Side-chain changes in an antibody Fv modelled against UPF0346 protein AMD00_10415

Target, UPF0346 protein AMD00_10415 from Bacillales: MNQSFYSYVQTFRGGGKNDEKSMFAEAAFHDHSFPKQSTDFHILSRYIEEKVDEEMSARVFDELWYLYELKYN

Starting Fv: VH: QVQLQQSGAEVKKPGESLKISCEASGYDFNSSFIGWVRQMPGKGLEWMGIIYPGDSEIRYSPPFQGQVTITADRSITTAYLEWSSLKASDTAMYYCARQDFEQPFKGLDPWGQGTLVTVSS VL: DIQMTQSPDSLAVSLGERATINCESSQTLLNSARNKNYLAWYQQKPGQPPKLLISWGSTRESGVPDRFSGSGSGTSFTLTISSLQAEDVAVYYCQQTFSVIITFGQGTRLEIK

Predicted starting complex, target first:
């Protein structure tokens, strides 16, 4: 079963305001431009860098990406 | 000071079980990955697999899938590598190494001192 | 899997001379959005575990002498030792750091001529 990065990230929603991965997930949910179908690191990494959203930092993206890859790749 | 301390050398016979350990200190064990690397005598480095102790997620290199078991015990900050039935071809040096969760693309640092496993009849 | 190939398999270099070790990957390791190469270099001296020397293709780790440098980008990378010392006798490995399926080069044995 193919799981998009976006779909994996949404499993982190509902955490506290001090949970950086939960805050990333909420920001991505409310971002209508987020590449929801993508499984491509380079597409997603470029989007995060160009978006410049404090709630979707490159550091938290790298953490979530690595967990996503560990689980599904 | 981030350190990985491995269990001592082992001399075993084919068919015996073995569990070797890698004890981590000086960092939050739940916020790093622990990988295992085999080095057969006179050969290069072979990645065996990795565990994320935070949720116990594991990935094996295909040749090692089903051949070894990687586990972790968060209460004593220790990762393990286990064989249910050793073969002579398992004779090698085994290293554990840390991959920082916040900088996963940096590389492996530090490495444990290694555990030499000798399997012979 | 990302295949990593080193060359040469071994080399002998006179003390004080330059040593050059090459590493090729089967796919690009460059993240162009960050201008970062996901490539590491390790040194393994006899009887010791590997030691991380270079991160991100060219960033020297703390405590690593200035004579070690990493260069290259994309699929082709080089480790250079500008003035070989006796203590540099070791096997050197490159590693792609991008994938959770970690792969190393086969290693390059460096000896004193």
């Amino acid at each position: 079963m193919n799981q998009s990065f976006y779909s994996y990230v949404q499993t982190f929603r509902g955490g506290g305001k001090n949970d950086e991965k939960s805050m990333f997930a909420e920001a991505a949910f409310h971002d209508h431009s987020f590449p929801k179908q993508s499984t491509d690191f380079h597409i997603l990494s470029r989007y995060i860098e160009e978006k410049v959203d404090e709630e979707m930092s490159a550091r938290v993206f790298d953490e979530l990406w690595y967990l996503y890859e560990l689980k599904y790749n | 000071q981030v350190q990985l301390q491995q269990s001592g050398a082992e001399v075993k016979k084919p068919g015996e079980s073995l569990k070797i350990s890698c004890e981590a200190s000086g960092y939050d064990f739940n916020s790093s990955f622990i990988g295992w690397v085999r080095q057969m005598p006179g050969k290069g480095l072979e990645w065996m697999g990795i565990i994320y102790p935070g949720d116990s997620e594991i990935r094996y290199s295909p040749p090692f899938q089903g051949q070894v078991t990687i586990t972790a015990d968060r209460s004593i900050t220790t990762a393990y590598l286990e064989w249910s039935s050793l073969k002579a071809s398992d004779t090698a040096m085994y290293y554990c190494a840390r991959q920082d969760f916040e900088q996963p693309f940096k590389g492996l640092d530090p490495w444990g001192q290694g555990t030499l496993v000798t399997v012979s009849s | 899997d990302i295949q990593m190939t080193q060359s040469p398999d071994s080399l002998a270099v006179s003390l004080g001379e330059r040593a050059t070790i090459n590493c090729e990957s089967s796919q690009t390791l460059l993240n162009s959005a960050r201008n970062k190469n996901y490539l590491a270099w390790y040194q393994q001296k006899p009887g010791q575990p590997p030691k991380l020397l270079i991160s991100w293709g060219s960033t020297r780790e703390s405590g690593v002498p200035d004579r070690f440098s990493g260069s290259g980008s994309g699929t082709s990378f080089t480790l250079t030792i500008s003035s070989l010392q006796a203590e540099d006798v070791a096997v050197y490995y490159c590693q792609q750091t991008f994938s959770v399926i970690i792969t190393f080069g086969q290693g390059t044995r460096l000896e004193i001529k």

The site is mostly helical. Phe41, Tyr66, Leu67 and Leu70 offer hydrophobic surface, flanked by the acidic Glu49, Asp62, Glu63 and Glu69. Antibody residues carry the prefix H: (heavy) or L: (light), target residues carry none, and numbering is sequential along each chain. All structures and effects are computed, and none has been confirmed by experiment. Each mutant is compared with the parent sequence, the best design up to that point.

1. The change H:D55N replaces a CDR-H2 aspartate that has no steady contact with the target. It is predicted to boost binding and enters the parent sequence. H:Asn55 only grazes Leu67, so contacts explain little, although shedding a negative charge may suit this acidic site.

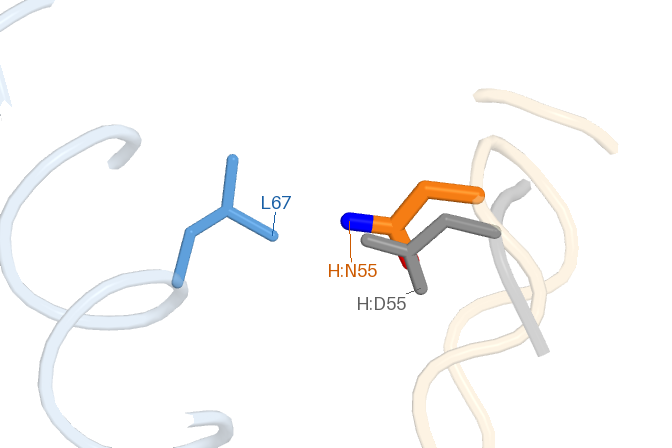
H:D55N beside Leu67, with the old side chain in gray, the new one in orange and target residues in blue. Each close-up shows one of several predicted models, with close polar atoms joined by dashes; the description keeps to bonds found in a majority of the models.

2. In CDR-L3, L:V100T alters a valine lying against Tyr66, Glu69 and Asn73. The mutant underperforms in silico and is set aside. The threonine keeps Tyr66 and Glu69 but meets Leu70 instead of Asn73, and H:Arg59 loses its hydrogen bond to the Asn73 backbone. That disturbance may account for the cost in this background.

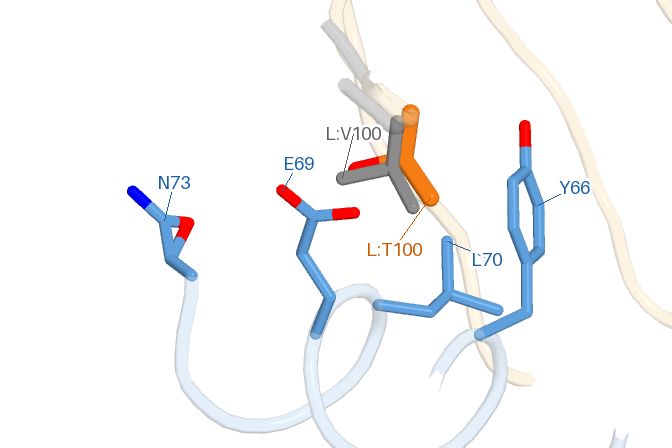
L:V100T with Tyr66, Glu69, Leu70 and Asn73.

3. This mutant combines H:R59P, H:P104M, H:F105Y and L:Y38K. In the parent sequence, H:Arg59 hydrogen-bonds to the Asn73 backbone, H:Pro104 and H:Phe105 rest on Asp62 and Tyr66, and H:Phe105 and L:Tyr38 touch Phe41. Predicted binding diminishes sharply, and the mutant cannot be placed reliably on the target. Moving prolines could reshape the loops, and a lysine is a poor partner for Phe41, but no single change can be blamed.

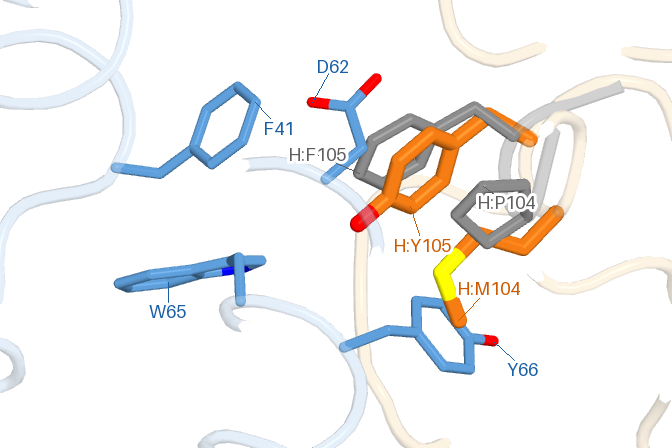
H:F105Y and H:P104M laid onto the earlier design's pose, near Phe41, Asp62, Trp65 and Tyr66.

4. L:R34Y replaces the CDR-L1 arginine that forms salt bridges with Glu49 and Asp62. The mutant underperforms by a wide margin in silico, and its position on the target becomes uncertain. A neutral ring cannot balance these carboxylates, which is the likely cause.

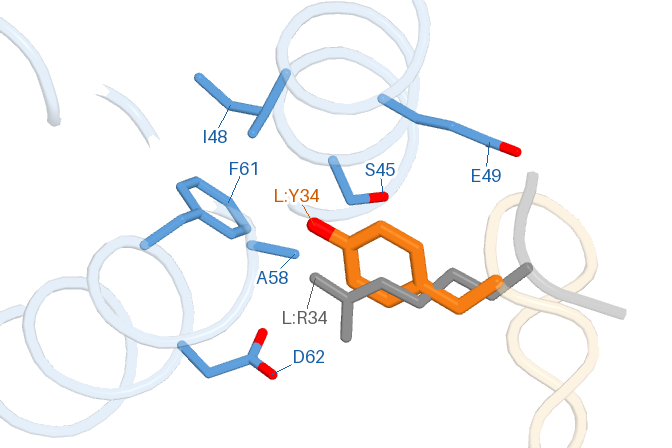
L:R34Y among Ser45, Glu49, Phe61 and Asp62.

5. H:Y52T shortens a CDR-H2 side chain that leans on Leu67. Predicted binding is about the same, and the parent sequence stands. H:Thr52 just brushes Leu70, H:Glu57 leaves Leu70, and H:Glu102 now lies near Glu20 instead of Glu63. The ring's contact with Leu67 appears dispensable.

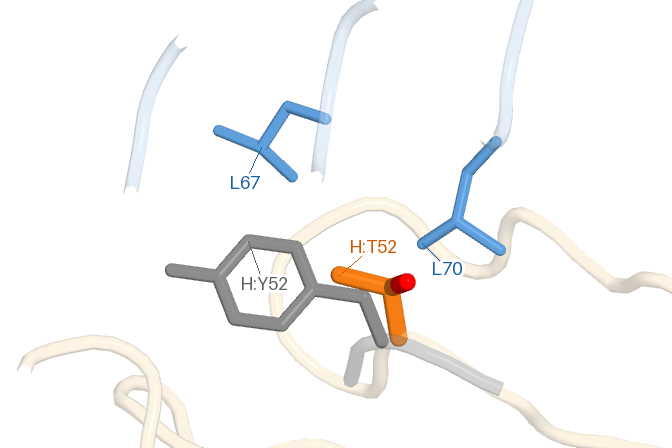
H:Y52T near Leu67 and Leu70.

6. H:Y52H, H:E102S, H:F105Y and L:F98S are made together. H:Tyr52 touches Leu67, while H:Glu102 pairs with the target's Arg59 but lies close to the like-charged Glu63. H:Phe105 spans Phe41, Asp62 and Tyr66, and L:Phe98 also meets Phe41. The combination is predicted to diminish binding and is dropped. H:His52 retains Leu67, but H:Ser102 hardly reaches the target, H:Tyr105 keeps only Tyr66, and L:Ser98 has no steady partner. Reduced cover of Phe41 is a plausible cause, though the changes are not separated.

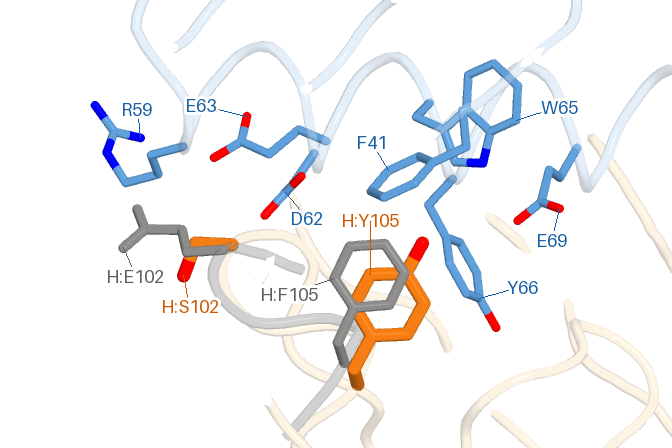
H:F105Y and H:E102S with Phe41, Arg59, Asp62, Glu63 and Tyr66 of the target.

7. L:R34H puts histidine in place of the arginine paired with Glu49 and Asp62. In silico the mutant underperforms severely, with no dependable binding mode. Histidine is shorter and mostly uncharged at neutral pH. Taken with the tyrosine mutant, this suggests that the position needs both reach and positive charge.

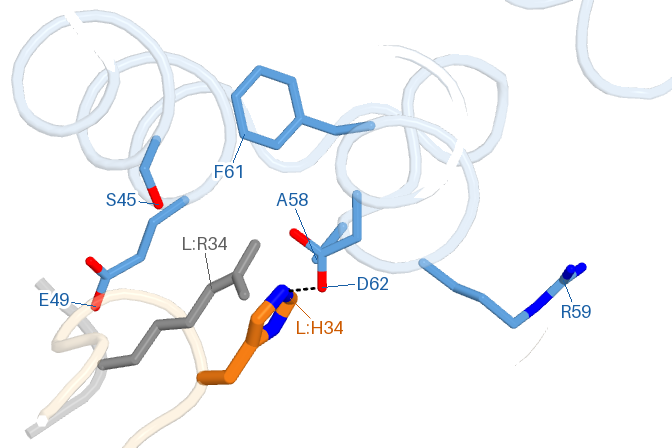
L:R34H among Ser45, Glu49, Phe61 and Asp62.

8. H:E102R reverses the charge of the CDR-H3 glutamate that pairs with the target's Arg59 and sits near Glu63. The mutant outperforms the parent sequence in silico and replaces it. H:Arg102 forms a salt bridge with Glu63, at the price of lying near Arg59. The exchange probably pays because the surrounding surface is mainly acidic.

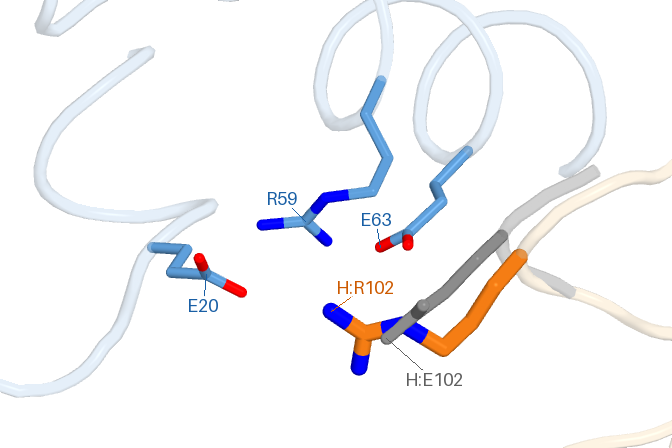
H:E102R with Glu20, Arg59 and Glu63 of the target.

9. L:F98L exchanges a CDR-L3 ring resting on Phe41 for an aliphatic side chain. The predicted effect is negligible, and the change is not kept. Leucine still reaches Phe41, so this contact does not seem to require an aromatic residue.

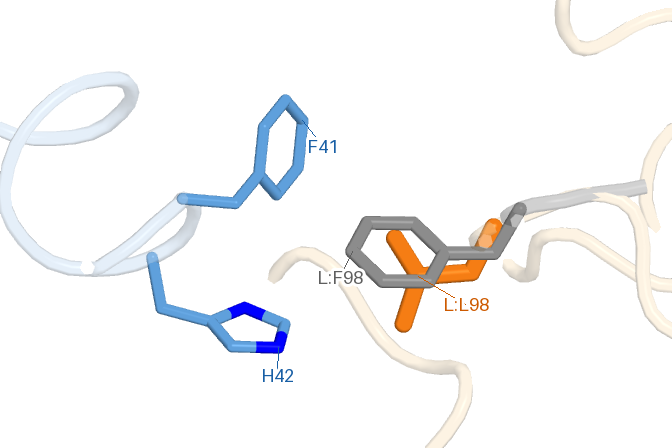
L:F98L beside Phe41 and His42.

10. The next mutant carries H:I58T, H:Q99I, H:F101S and L:V100T. H:Ile58 has no steady partner, H:Gln99 hydrogen-bonds to Tyr66, H:Phe101 touches Lys21, Glu63 and Leu67, and L:Val100 now lies on Tyr66, Glu69 and Leu70. The set is predicted to boost binding greatly, and all four changes enter the parent sequence. H:Thr58 skims Leu70, H:Ile99 sits against Tyr66, H:Ser101 hydrogen-bonds to Glu63, and L:Thr100 adds a backbone hydrogen bond with Glu69. A nonpolar group on the tyrosine ring and a hydroxyl beside the carboxylate both make chemical sense, but the credit cannot be divided. L:V100T was unfavorable alone, so its effect either depends on context or is outweighed here.

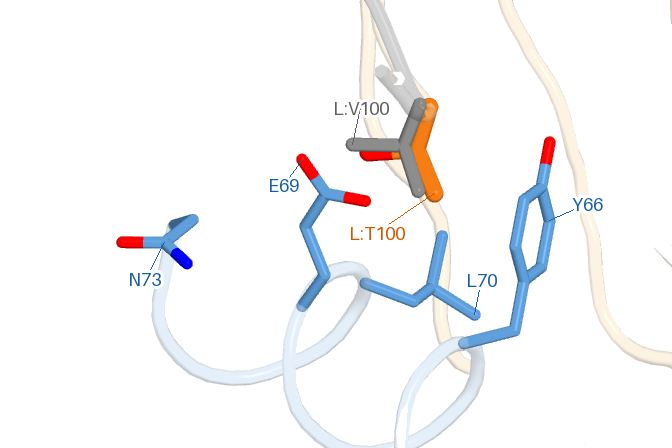
L:V100T with Tyr66, Glu69, Leu70 and Asn73.

11. H:I50V, H:I99E, L:T97V and L:T100I all border Tyr66. H:Ile50 and L:Thr97 touch it lightly, H:Ile99 lies against it, and L:Thr100 also engages Glu69 and Leu70. Together they are predicted to diminish binding strongly and are discarded. The valines remain marginal and H:Glu99 hydrogen-bonds to Tyr66, while the backbone bond to Glu69 and a hydrogen bond from L:Ser32 to Arg46 disappear. Burying a carboxylate against an acidic helix may be costly, but that change is not tested alone.

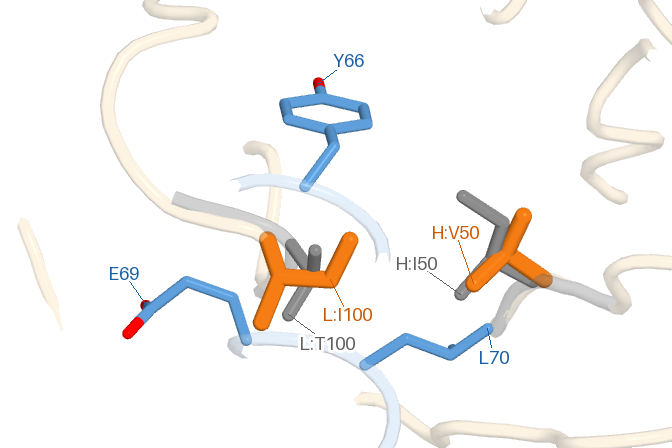
L:T100I and H:I50V near Tyr66, Glu69 and Leu70.

12. L:T100I is now made by itself, replacing the threonine that contacts Tyr66, Glu69 and Leu70. The mutant performs on a par with the parent sequence in silico and is not adopted. Isoleucine keeps the same neighbors without the backbone bond to Glu69. That bond therefore seems inessential, and this change alone does not explain the preceding loss.

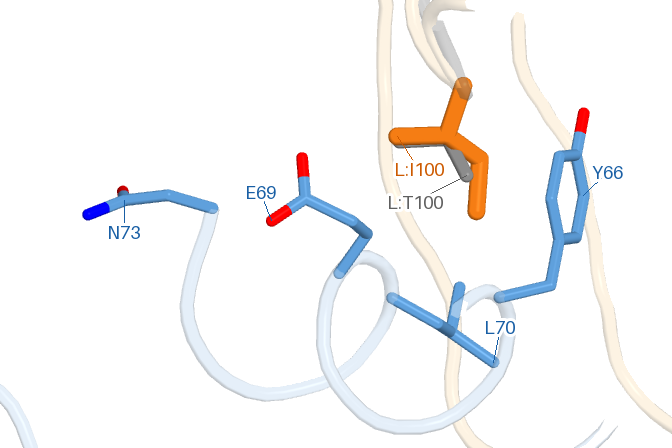
L:T100I with Tyr66, Glu69, Leu70 and Asn73.

13. In CDR-H1, H:F33E replaces the phenylalanine covering Tyr66, Leu67 and Leu70. A large fall in binding is predicted, and the complex no longer settles into a credible arrangement. The change probably both strips away hydrophobic contact and forces a charge onto a nonpolar patch.

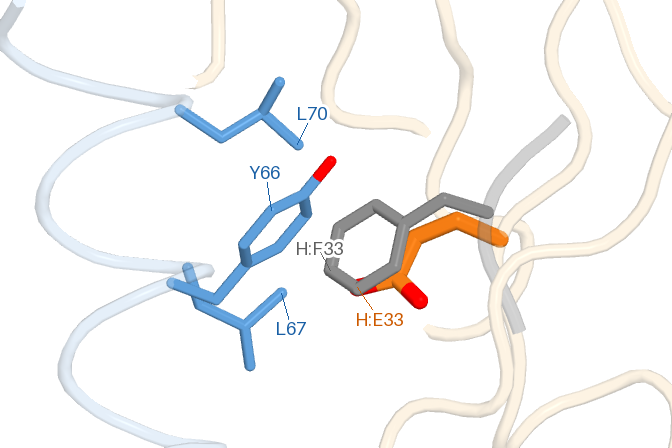
H:F33E facing Tyr66, Leu67 and Leu70.

14. H:F33Y is combined with L:N31L, L:Y38A and L:S99Q. H:Phe33 covers the same hydrophobic patch, L:Asn31 hydrogen-bonds to Ser45, L:Tyr38 touches Phe41, and L:Ser99 grazes Tyr66 and Glu69. Predicted binding hardly moves, so the parent sequence is retained. H:Tyr33 preserves the ring's contacts, and L:Gln99 stays peripheral. L:Ala38 loses Phe41, but L:Leu31 gives up Ser45 and reaches Phe41, possibly compensating.

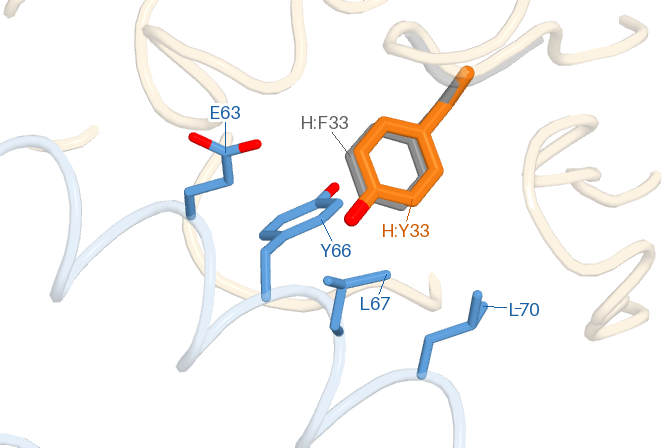
H:F33Y with Glu63, Tyr66, Leu67 and Leu70.

15. L:S32T adds a methyl group to the CDR-L1 serine that hydrogen-bonds to Arg46. No appreciable difference emerges in silico, and serine stays. Threonine makes the same bond, and its extra bulk apparently finds no use.

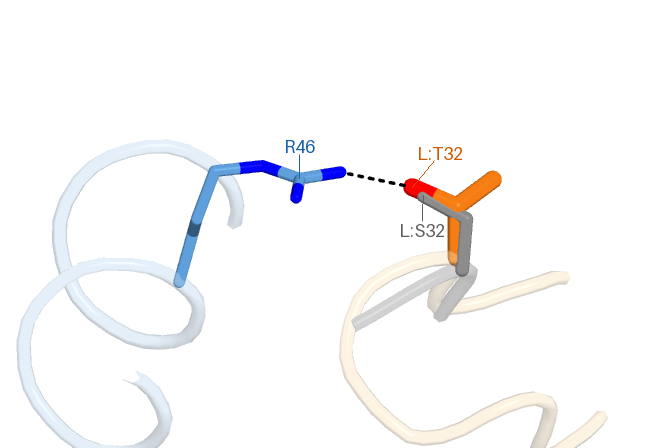
L:S32T beside Arg46.

16. This mutant brings together H:R59H, H:R102N, L:L30F and L:Y38F. H:Arg59 rests on Asn73, H:Arg102 by now only brushes the target's Arg59, L:Leu30 grazes His42, and L:Tyr38 touches Phe41. The mutant underperforms markedly in silico and is rejected. H:His59 shifts to Leu70 and H:Asn102 hydrogen-bonds to the target's Arg59, while neither new phenylalanine holds a steady contact. L:Asn31 also loses Ser45, and L:Ala33 loses Arg46. Removing two arginines near an acidic surface may contribute, but the cause is unresolved.

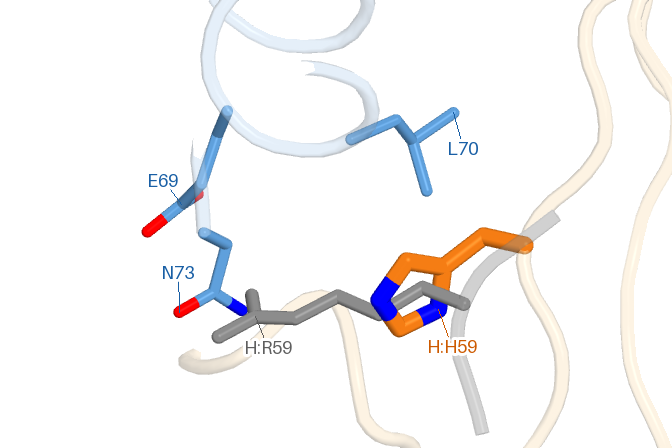
H:R59H near Glu69, Leu70 and Asn73.

17. L:Y38L replaces the CDR-L1 tyrosine that touches Phe41. Binding is predicted to be essentially unchanged, and the parent sequence remains. The leucine makes no steady contact, while L:Ala33 gains one with Ser45. As the alanine-containing mutant also suggests, this ring seems to contribute little.

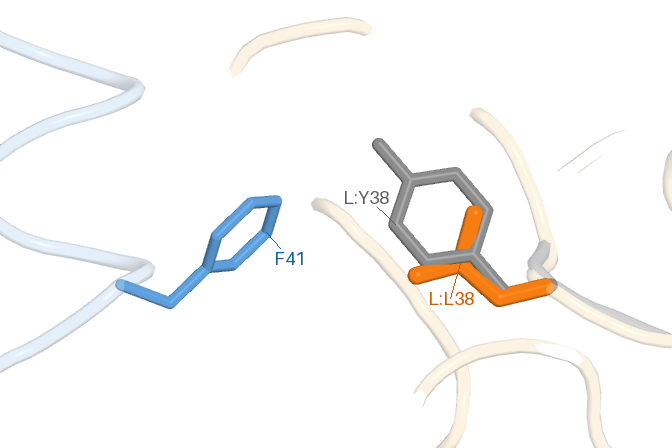
L:Y38L beside Phe41.

The best design overall is mutant 10, which carries H:D55N, H:I58T, H:Q99I, H:F101S, H:E102R and L:V100T. It far outperforms the starting Fv in silico, and its interface is modelled with confidence.

Final Fv: VH: QVQLQQSGAEVKKPGESLKISCEASGYDFNSSFIGWVRQMPGKGLEWMGIIYPGNSETRYSPPFQGQVTITADRSITTAYLEWSSLKASDTAMYYCARIDSRQPFKGLDPWGQGTLVTVSS VL: DIQMTQSPDSLAVSLGERATINCESSQTLLNSARNKNYLAWYQQKPGQPPKLLISWGSTRESGVPDRFSGSGSGTSFTLTISSLQAEDVAVYYCQQTFSTIITFGQGTRLEIK

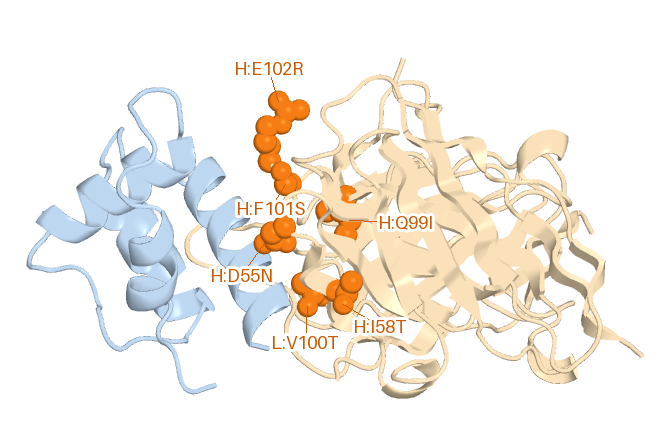
The whole final complex, with the target in pale blue, the binder in pale orange and the side chains that differ from the start as orange spheres.

The predictions favor a binder that covers the target's hydrophobic residues and answers its acidic ones. The clearest requirements are arginine at L:34, pairing with Glu49 and Asp62, and an aromatic ring at H:33, over Tyr66, Leu67 and Leu70. H:Pro104 and H:Phe105 complete the cover of Tyr66, with the latter extending to Phe41, although neither is tested alone. Isoleucine at H:99 and a small hydrogen-bonding residue at H:101, facing Glu63, belong to the most successful combination without being individually proven. Asparagine at H:55 and arginine at H:102 are each preferred to the original acidic residue.

There is more freedom at H:52 and L:38, and conservative changes are tolerated at L:32, L:98 and, in the final background, L:100. The predictions argue against replacing L:Arg34 with a neutral ring or placing a carboxylate at H:33. More tentatively, they also disfavor a carboxylate at H:99 and the simultaneous loss of several contacts with Phe41.